The starting design was an 85-residue minibinder that lay with the face of its β-sheet against the strands of its target, a PLAT domain-containing protein from Gammaproteobacteria. All structures and binding outcomes described here were computed, and none was measured.

Target sequence: MQFTHSHYIGTGVNHDNEQFEGKLTISNLSSTGTQSMHYICQRISDGEKVHEELALLTTNENGDKTLHLHMEELPSITIHTLATHDDALWTYSYTGTGQLEGFNSELVFEWNERKVKYLHRWAVNDEVSDKSWCLLEPVNVPDTDVSLSLTLSNNQ

Starting binder: MKSLFAKKTSSGNYMMLVIDDDGNQYAVFLAKEDEYDYAVQLADIKTQEVYSFSVEAELDDLSDEEIMKTLLEIFEAIKKFVEER

A model of the two together, with the target as the first chain:
Amino acid sequence: MQFTHSHYIGTGVNHDNEQFEGKLTISNLSSTGTQSMHYICQRISDGEKVHEELALLTTNENGDKTLHLHMEELPSITIHTLATHDDALWTYSYTGTGQLEGFNSELVFEWNERKVKYLHRWAVNDEVSDKSWCLLEPVNVPDTDVSLSLTLSNNQ
Amino acid sequence: MKSLFAKKTSSGNYMMLVIDDDGNQYAVFLAKEDEYDYAVQLADIKTQEVYSFSVEAELDDLSDEEIMKTLLEIFEAIKKFVEER
Repeated sequence: MQFTHSHYIGTGVNHDNEQFEGKLTISNLSSTGTQSMHYICQRISDGEKVHEELALLTTNENGDKTLHLHMEELPSITIHTLATHDDALWTYSYTGTGQLEGFNSELVFEWNERKVKYLHRWAVNDEVSDKSWCLLEPVNVPDTDVSLSLTLSNNQ
Repeated sequence: MKSLFAKKTSSGNYMMLVIDDDGNQYAVFLAKEDEYDYAVQLADIKTQEVYSFSVEAELDDLSDEEIMKTLLEIFEAIKKFVEER
């Protein structure tokens, strides 16, 4: 389960029913298939950043696919585990504990060929429901300065 | 100890993937809470154990290289503390 492109851009709708442009950047970090994900959402009406997240997609000691996620809205890293998957659907789920008790989250990647719908589903002490989505398409982006990113090449 | 990945968010937070001398990998996250205070989380990628700390650091005036070096030093100190209890 790996992203095949390094850059995606698209549009979506957040939980406040605002349209945003989403940019997803993927880096390959090791021969073992670890990837990083950087996802930024900017509201279309004014260009304001309304969401940002960083994640590591990797594998734990039991062979489970995991997504270690930082969202600006949350006080801590959440570790989502791949719960449901097939060729067209990846669902990473997290059940909160400690200070996040009662928070349940699903990160859903819904594939149509090389395009992906990135859907955030969550709830606090309630049934998990859709909150935002972005329909992302792969793009070629010129090399940019990587001022704070150190990325290892993926070996094939 | 070295970093395999590091990224700064637009809000000034940092996320790193680090590997120690034994090959263990960790996700490290620093969130700025105040001018000199950072909330730090370290998650062992394989075991999923998470450790949380508060540290004092001055990162605003550092170059990107200096920030990376400082974050690795912070992580090394935290890991050593966790191992010693």

On the binder's first strand, Phe5 rested on target Leu29, Ser36 and Leu56, and Ala6 made a backbone hydrogen bond to target Ser149. Binder Met15 and Leu17 together covered target Leu54 and Leu56. Further across the sheet, binder Ala27, Phe29 and Gln41 met the region around target His68, His70 and Ile77. At the margins, one binder loop reached target Lys49, Glu52 and Glu72, and another reached Thr58 and Glu61. Each step mutated the best design so far, the baseline, and was compared with it.

In step 1, p.Ala27Leu ranked worse than the starting design. The alanine, on the binder's third strand, had sat against target His68, whereas the leucine variant could not be placed reliably on the target. Probably there was too little room for a branched side chain in the middle of the interface. Alanine stayed.

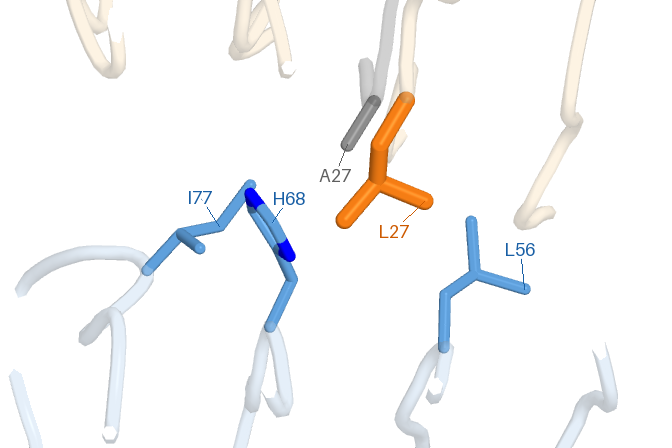
The p.Ala27Leu site, with the old side chain in gray, the new one in orange, and target Leu56, His68 and Ile77 in blue. Only one of the repeated predictions is pictured each time, with dashes for its possible hydrogen bonds; only those that persist from model to model count as bonds in the text.

Step 2 paired p.Ser11Pro with p.Asp44Ser, and the variant ranked worse. Binder Ser11, in a loop, had hydrogen-bonded to target Glu72, while Asp44, on the fourth strand, only grazed target His68. No dependable pose emerged. Proline removes a hydroxyl and restricts the backbone, which may have upset the loop, but either mutation could have been responsible. Both were dropped.

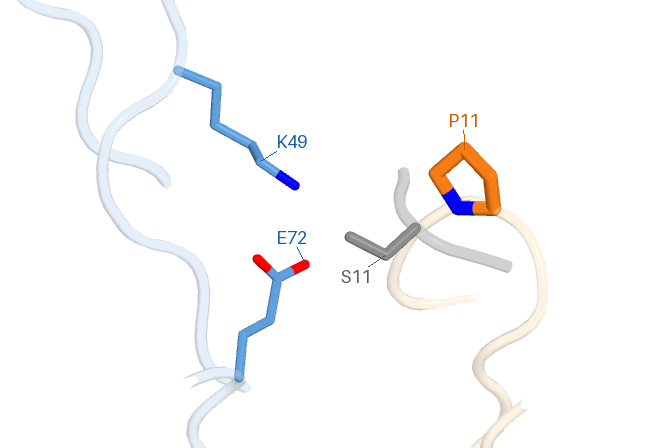
The p.Ser11Pro mutation near target Lys49 and Glu72, with the variant laid onto the earlier design's pose.

With p.Lys8Arg and p.Ala43Ser, step 3 ranked better. On the first strand, the lysine had lacked a stable partner, and the arginine just brushed target His38. On the fourth, the alanine had scarcely reached target His68 and Ile79, but the serine hydrogen-bonded to the histidine and packed against the isoleucine. Binder Met15 meanwhile lost its contact with that histidine. A small hydroxyl group pairing with the imidazole is a plausible source of the gain, although neither mutation was tested alone. Both entered the baseline.

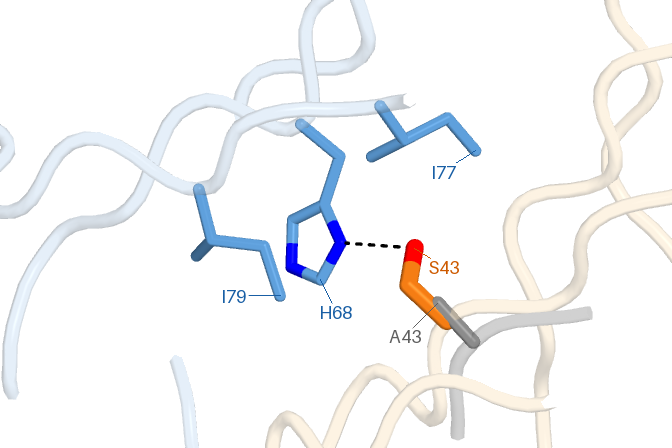
The p.Ala43Ser mutation beside target His68, Ile77 and Ile79.

Step 4, p.Ser3Lys, ranked better and was carried forward too. This first-strand residue went from skimming target Leu150 to skimming Thr151 and Leu152. Elsewhere, binder Gln25 gained a hydrogen bond to target Thr34, while binder Phe5, Lys7 and Ala27 lost packing against target Ser36, His38 and His68, respectively. The sheet seemed to have resettled, but the contacts gave no clear reason for the improvement.

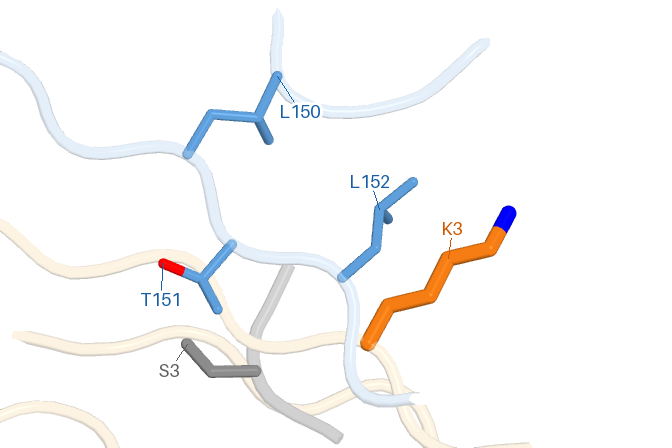
The p.Ser3Lys mutation with target Leu150, Thr151 and Leu152.

The combination of p.Ser11Pro and p.Ser43Asp in step 5 ranked far worse. In the baseline, binder Ser11 hydrogen-bonded to target Lys49 and Glu72, and binder Ser43 to target His68. The variant had no trustworthy placement. A carboxylate next to target Ile77 and Ile79 may have been costly to bury, but the proline had also been part of an earlier setback, so the blame could not be divided. Both serines were retained.

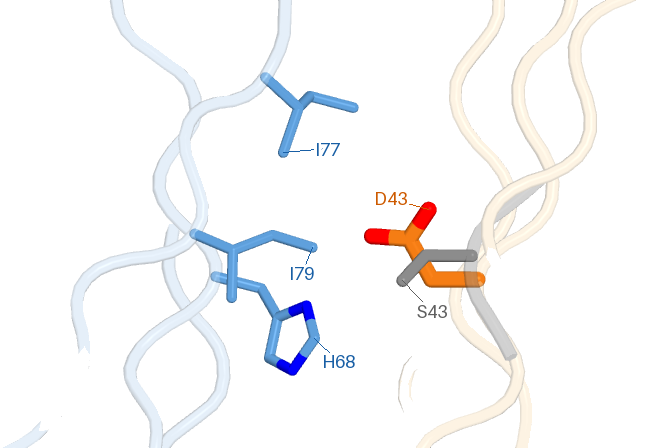
The p.Ser43Asp mutation among target His68, Ile77 and Ile79.

Step 6 introduced p.Val50Trp, which ranked worse. The valine, on the fifth strand, had packed against target Ile77, and the tryptophan found no lasting contact, although binder Ala27 regained target His68. The compact aliphatic side chain apparently fitted against the isoleucine in a way the broad indole could not, and the baseline kept it.

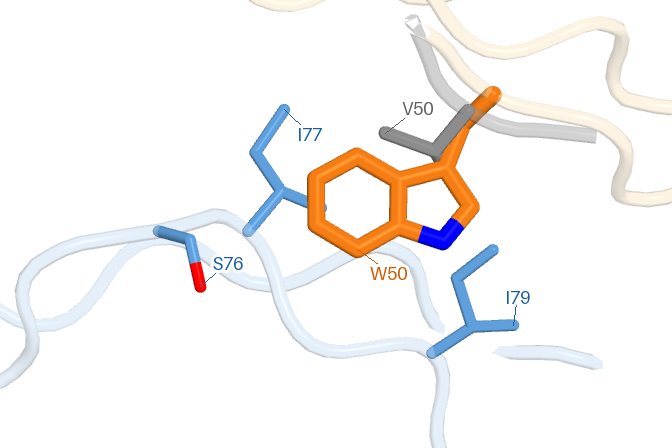
The p.Val50Trp mutation with target Ser76, Ile77 and Ile79.

In step 7, p.Gln41Phe ranked far better and became part of the baseline. The glutamine, on the fourth strand, had lain against target Ser76 and Ile77 and hydrogen-bonded to the latter's backbone. Phenylalanine gave up that bond, kept both packing partners, and added target His70 and Pro75. An aromatic ring suits a surface of histidine, proline and isoleucine, and the wider packing probably outweighed the lost bond.

Contacts changed further away as well. Binder Phe5 picked up target Ser30, binder Thr9 met target His38, and binder Ser11 hydrogen-bonded to target Glu52. Hydrogen bonds from binder Ser10, Gln25 and Lys46 to target Lys49, Thr34 and Glu61, respectively, disappeared.

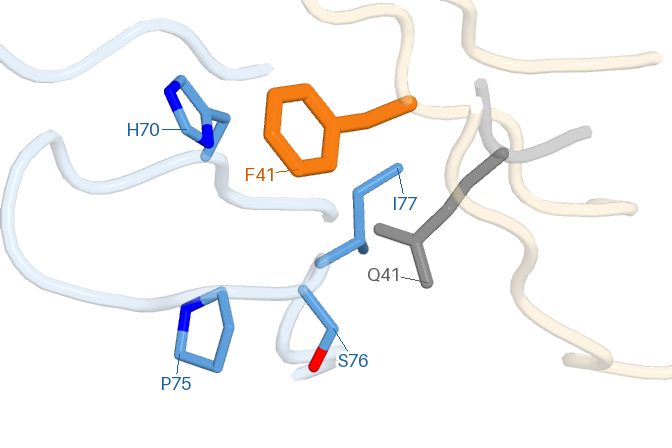
The p.Gln41Phe mutation with target His70, Pro75, Ser76 and Ile77.

Step 8, p.Lys7Arg, ranked about level with the new baseline. By then the first-strand lysine was hydrogen-bonded to target Ser27 and formed a salt bridge with target Asp143. Arginine preserved both interactions and added others, including a hydrogen bond to target Ser147 and a salt bridge with target Asp145. Either cation seemed to satisfy this acidic loop, and the lysine remained.

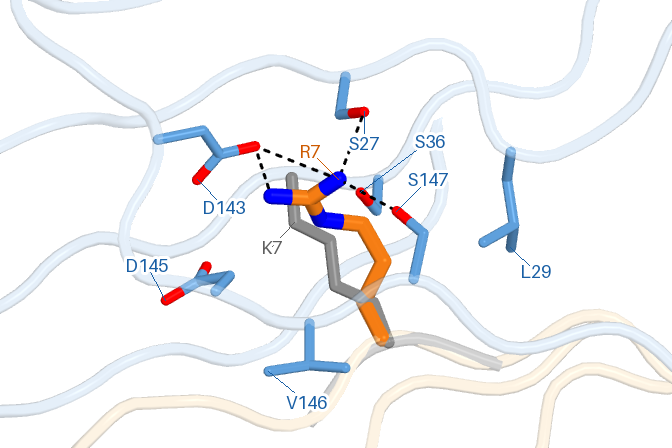
The p.Lys7Arg mutation with target residues including Ser27, Asp143, Asp145 and Ser147.

The ranking was essentially unchanged by p.Ile45Val in step 9. This loop residue stayed against target Thr58 and exchanged target His68 for Asn60. The site appeared to accept either β-branched hydrophobic side chain, and the mutation was not adopted.

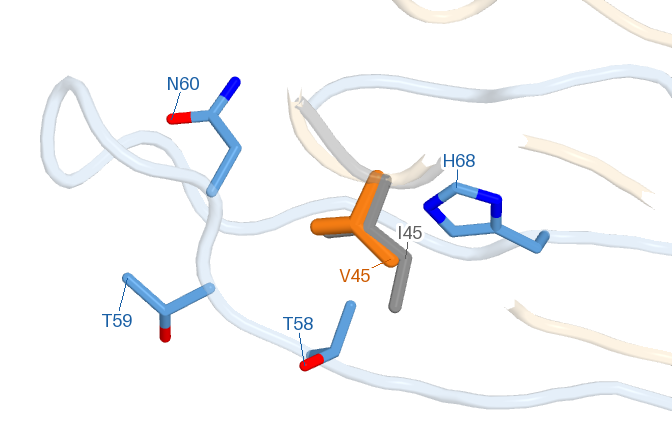
The p.Ile45Val mutation beside target Thr58, Thr59, Asn60 and His68.

Step 10 made p.Lys69Arg and ranked about the same. The lysine, in the binder's first helix, had no persistent contact, and the arginine only glanced off target Leu150. Keeping the same charge on the fringe of the interface presumably changed little. The baseline stood.

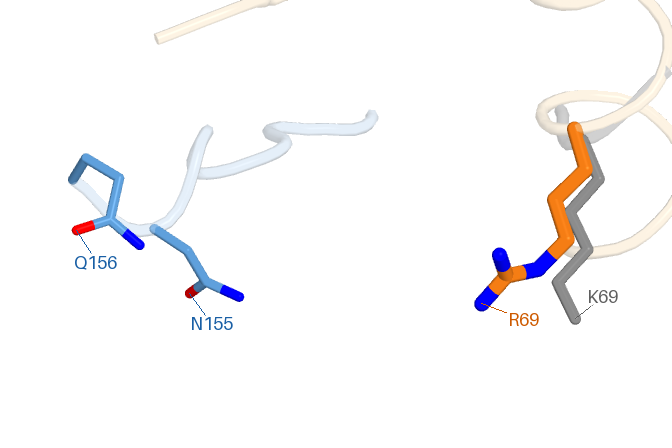
The p.Lys69Arg mutation with target Asn155 and Gln156.

In step 11, p.Met1Ile ranked on a par with the baseline. At the binder's N-terminus, isoleucine packed against target Leu152, which methionine had hardly reached. However, binder Leu17 lost target Leu56, and binder Lys46 lost its salt bridge with target Glu61. The gain and losses may have cancelled, and methionine stayed.

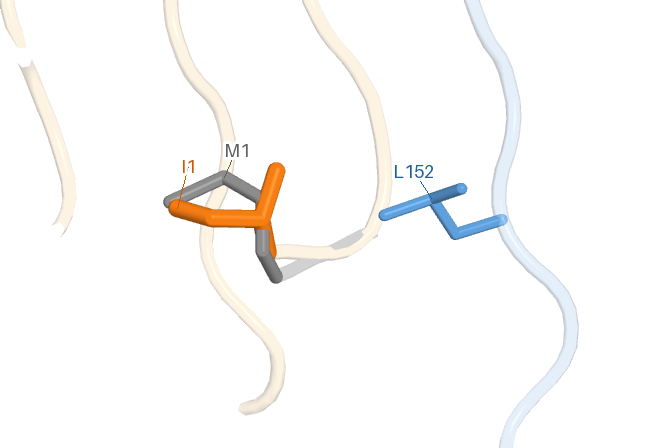
The p.Met1Ile mutation next to target Leu152.

Step 12, p.Thr9Ser, also ranked about the same. The first-strand threonine had leaned on target His38, while serine lay against target Glu52 and Leu54. Neighbouring binder Ser10 gained hydrogen bonds to target Lys49 and Glu52, but binder Ser11 lost its bond to that glutamate, and binder Phe5 and Lys7 shed some packing. It looked like a trade between comparable arrangements, and it was not kept.

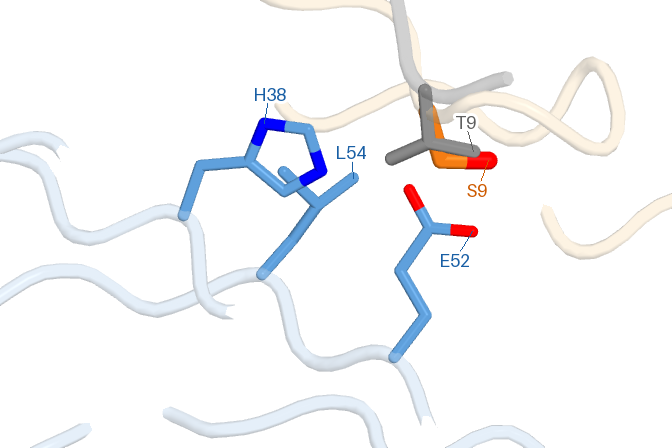
The p.Thr9Ser mutation with target His38, Glu52 and Leu54, the old binder laid onto the new pose.

At the same position, p.Thr9Asp in step 13 ranked neither clearly better nor worse. Aspartate kept the packing against target His38 and added a hydrogen bond to it, but brought its negative charge close to target Glu52. Binder Met15, Leu17 and Phe41 also lost some packing. Repulsion and looser packing may have offset the new bond, and threonine remained.

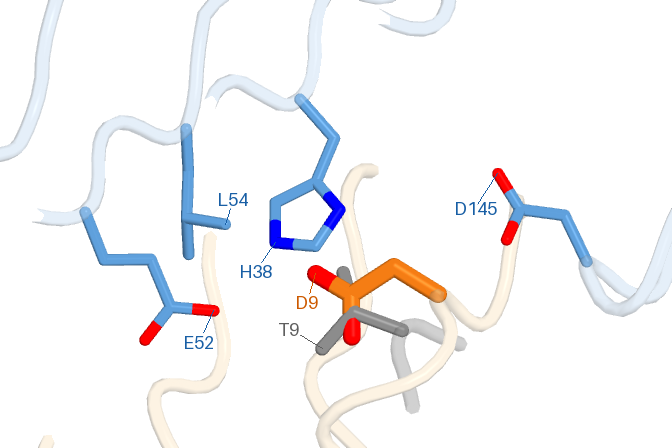
The p.Thr9Asp mutation with target His38, Glu52, Leu54 and Asp145.

Step 14 combined p.Ser10His with p.Met16Ser and ranked roughly even. In the loop, the serine had only light contact with target Thr144 and Asp145, and the histidine only with Asp145. On the second strand, old and new residues alike merely grazed target Leu29 and Leu56. Binder Lys7 and Met15 lost packing against target Asp145 and Met37, respectively. Neither mutated side chain seemed to carry much of the interface, and neither change was retained.

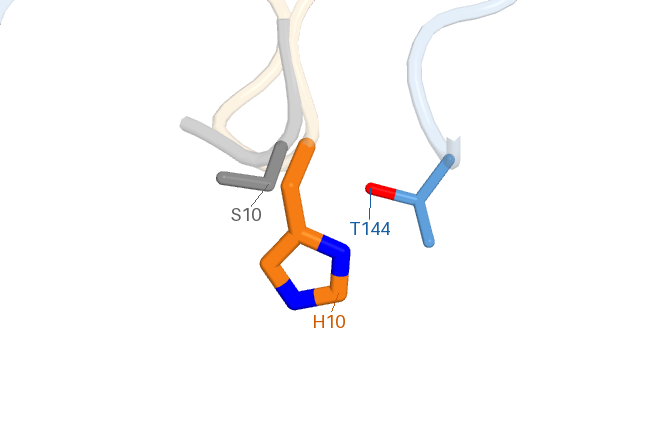
The p.Ser10His mutation near target Thr144.

In step 15, p.Ala6Arg ranked far worse and was discarded. The alanine had joined the binder's first strand to target Leu148 through a hydrogen bond between backbones, and the arginine held no stable contact. Along the strand, binder Phe5 lost target Ser30, binder Lys7 left target Ser27 and Asp145 for His38, and binder Thr9 gained target Glu52 and Leu54. The long, charged side chain probably prevented the close approach that backbone pairing needs and displaced the strand.

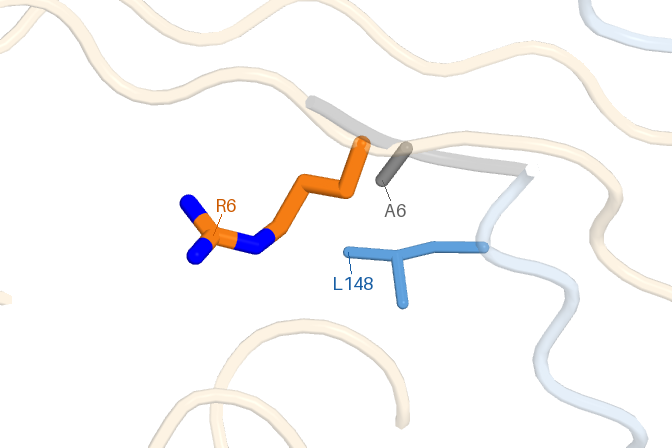
The p.Ala6Arg mutation with target Leu148.

The best design overall was the one from step 7, carrying p.Ser3Lys, p.Lys8Arg, p.Gln41Phe and p.Ala43Ser. It ranked far better than the start, and its interface was predicted with confidence.

Final binder: MKKLFAKRTSSGNYMMLVIDDDGNQYAVFLAKEDEYDYAVFLSDIKTQEVYSFSVEAELDDLSDEEIMKTLLEIFEAIKKFVEER

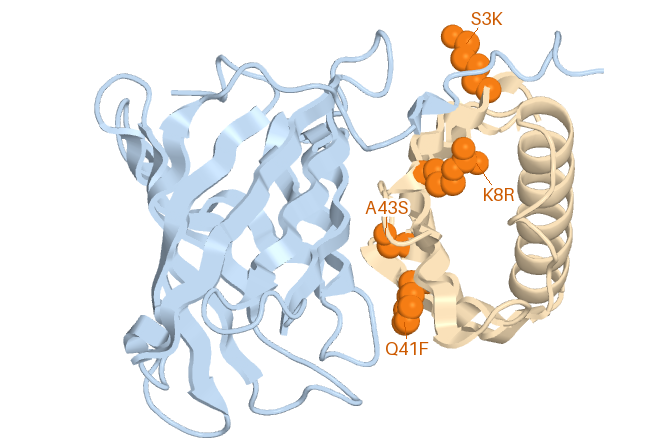
The whole final complex, with the target in pale blue, the binder in pale orange, and the side chains that differ from the start as orange spheres.

For this target, the predictions favored a closely fitting, largely hydrophobic sheet, with binder Phe5, Met15, Leu17 and Phe29 spread over target Leu29, Leu54 and Leu56. The clearest preference was for phenylalanine at binder position 41, against target His70 and the Pro75 to Ile77 loop. Nearby, they favored compact binder residues: alanine at 27, valine at 50, and a serine at 43 able to hydrogen-bond to target His68, though its benefit was seen only together with Arg8.

At the sheet's edge, the favored arrangement paired the backbones of binder Ala6 and Arg8 with target Leu148 and Val146, and placed a cation at binder position 7 near target Asp143. Lysine was preferred at binder position 3 for unclear reasons, while positions 1, 9, 10, 16, 45 and 69 tolerated the substitutions tried. The predictions argued against bulky replacements at binder positions 6, 27 and 50 and, less certainly because they came only in paired mutations, against proline at 11, aspartate at 43 and serine at 44.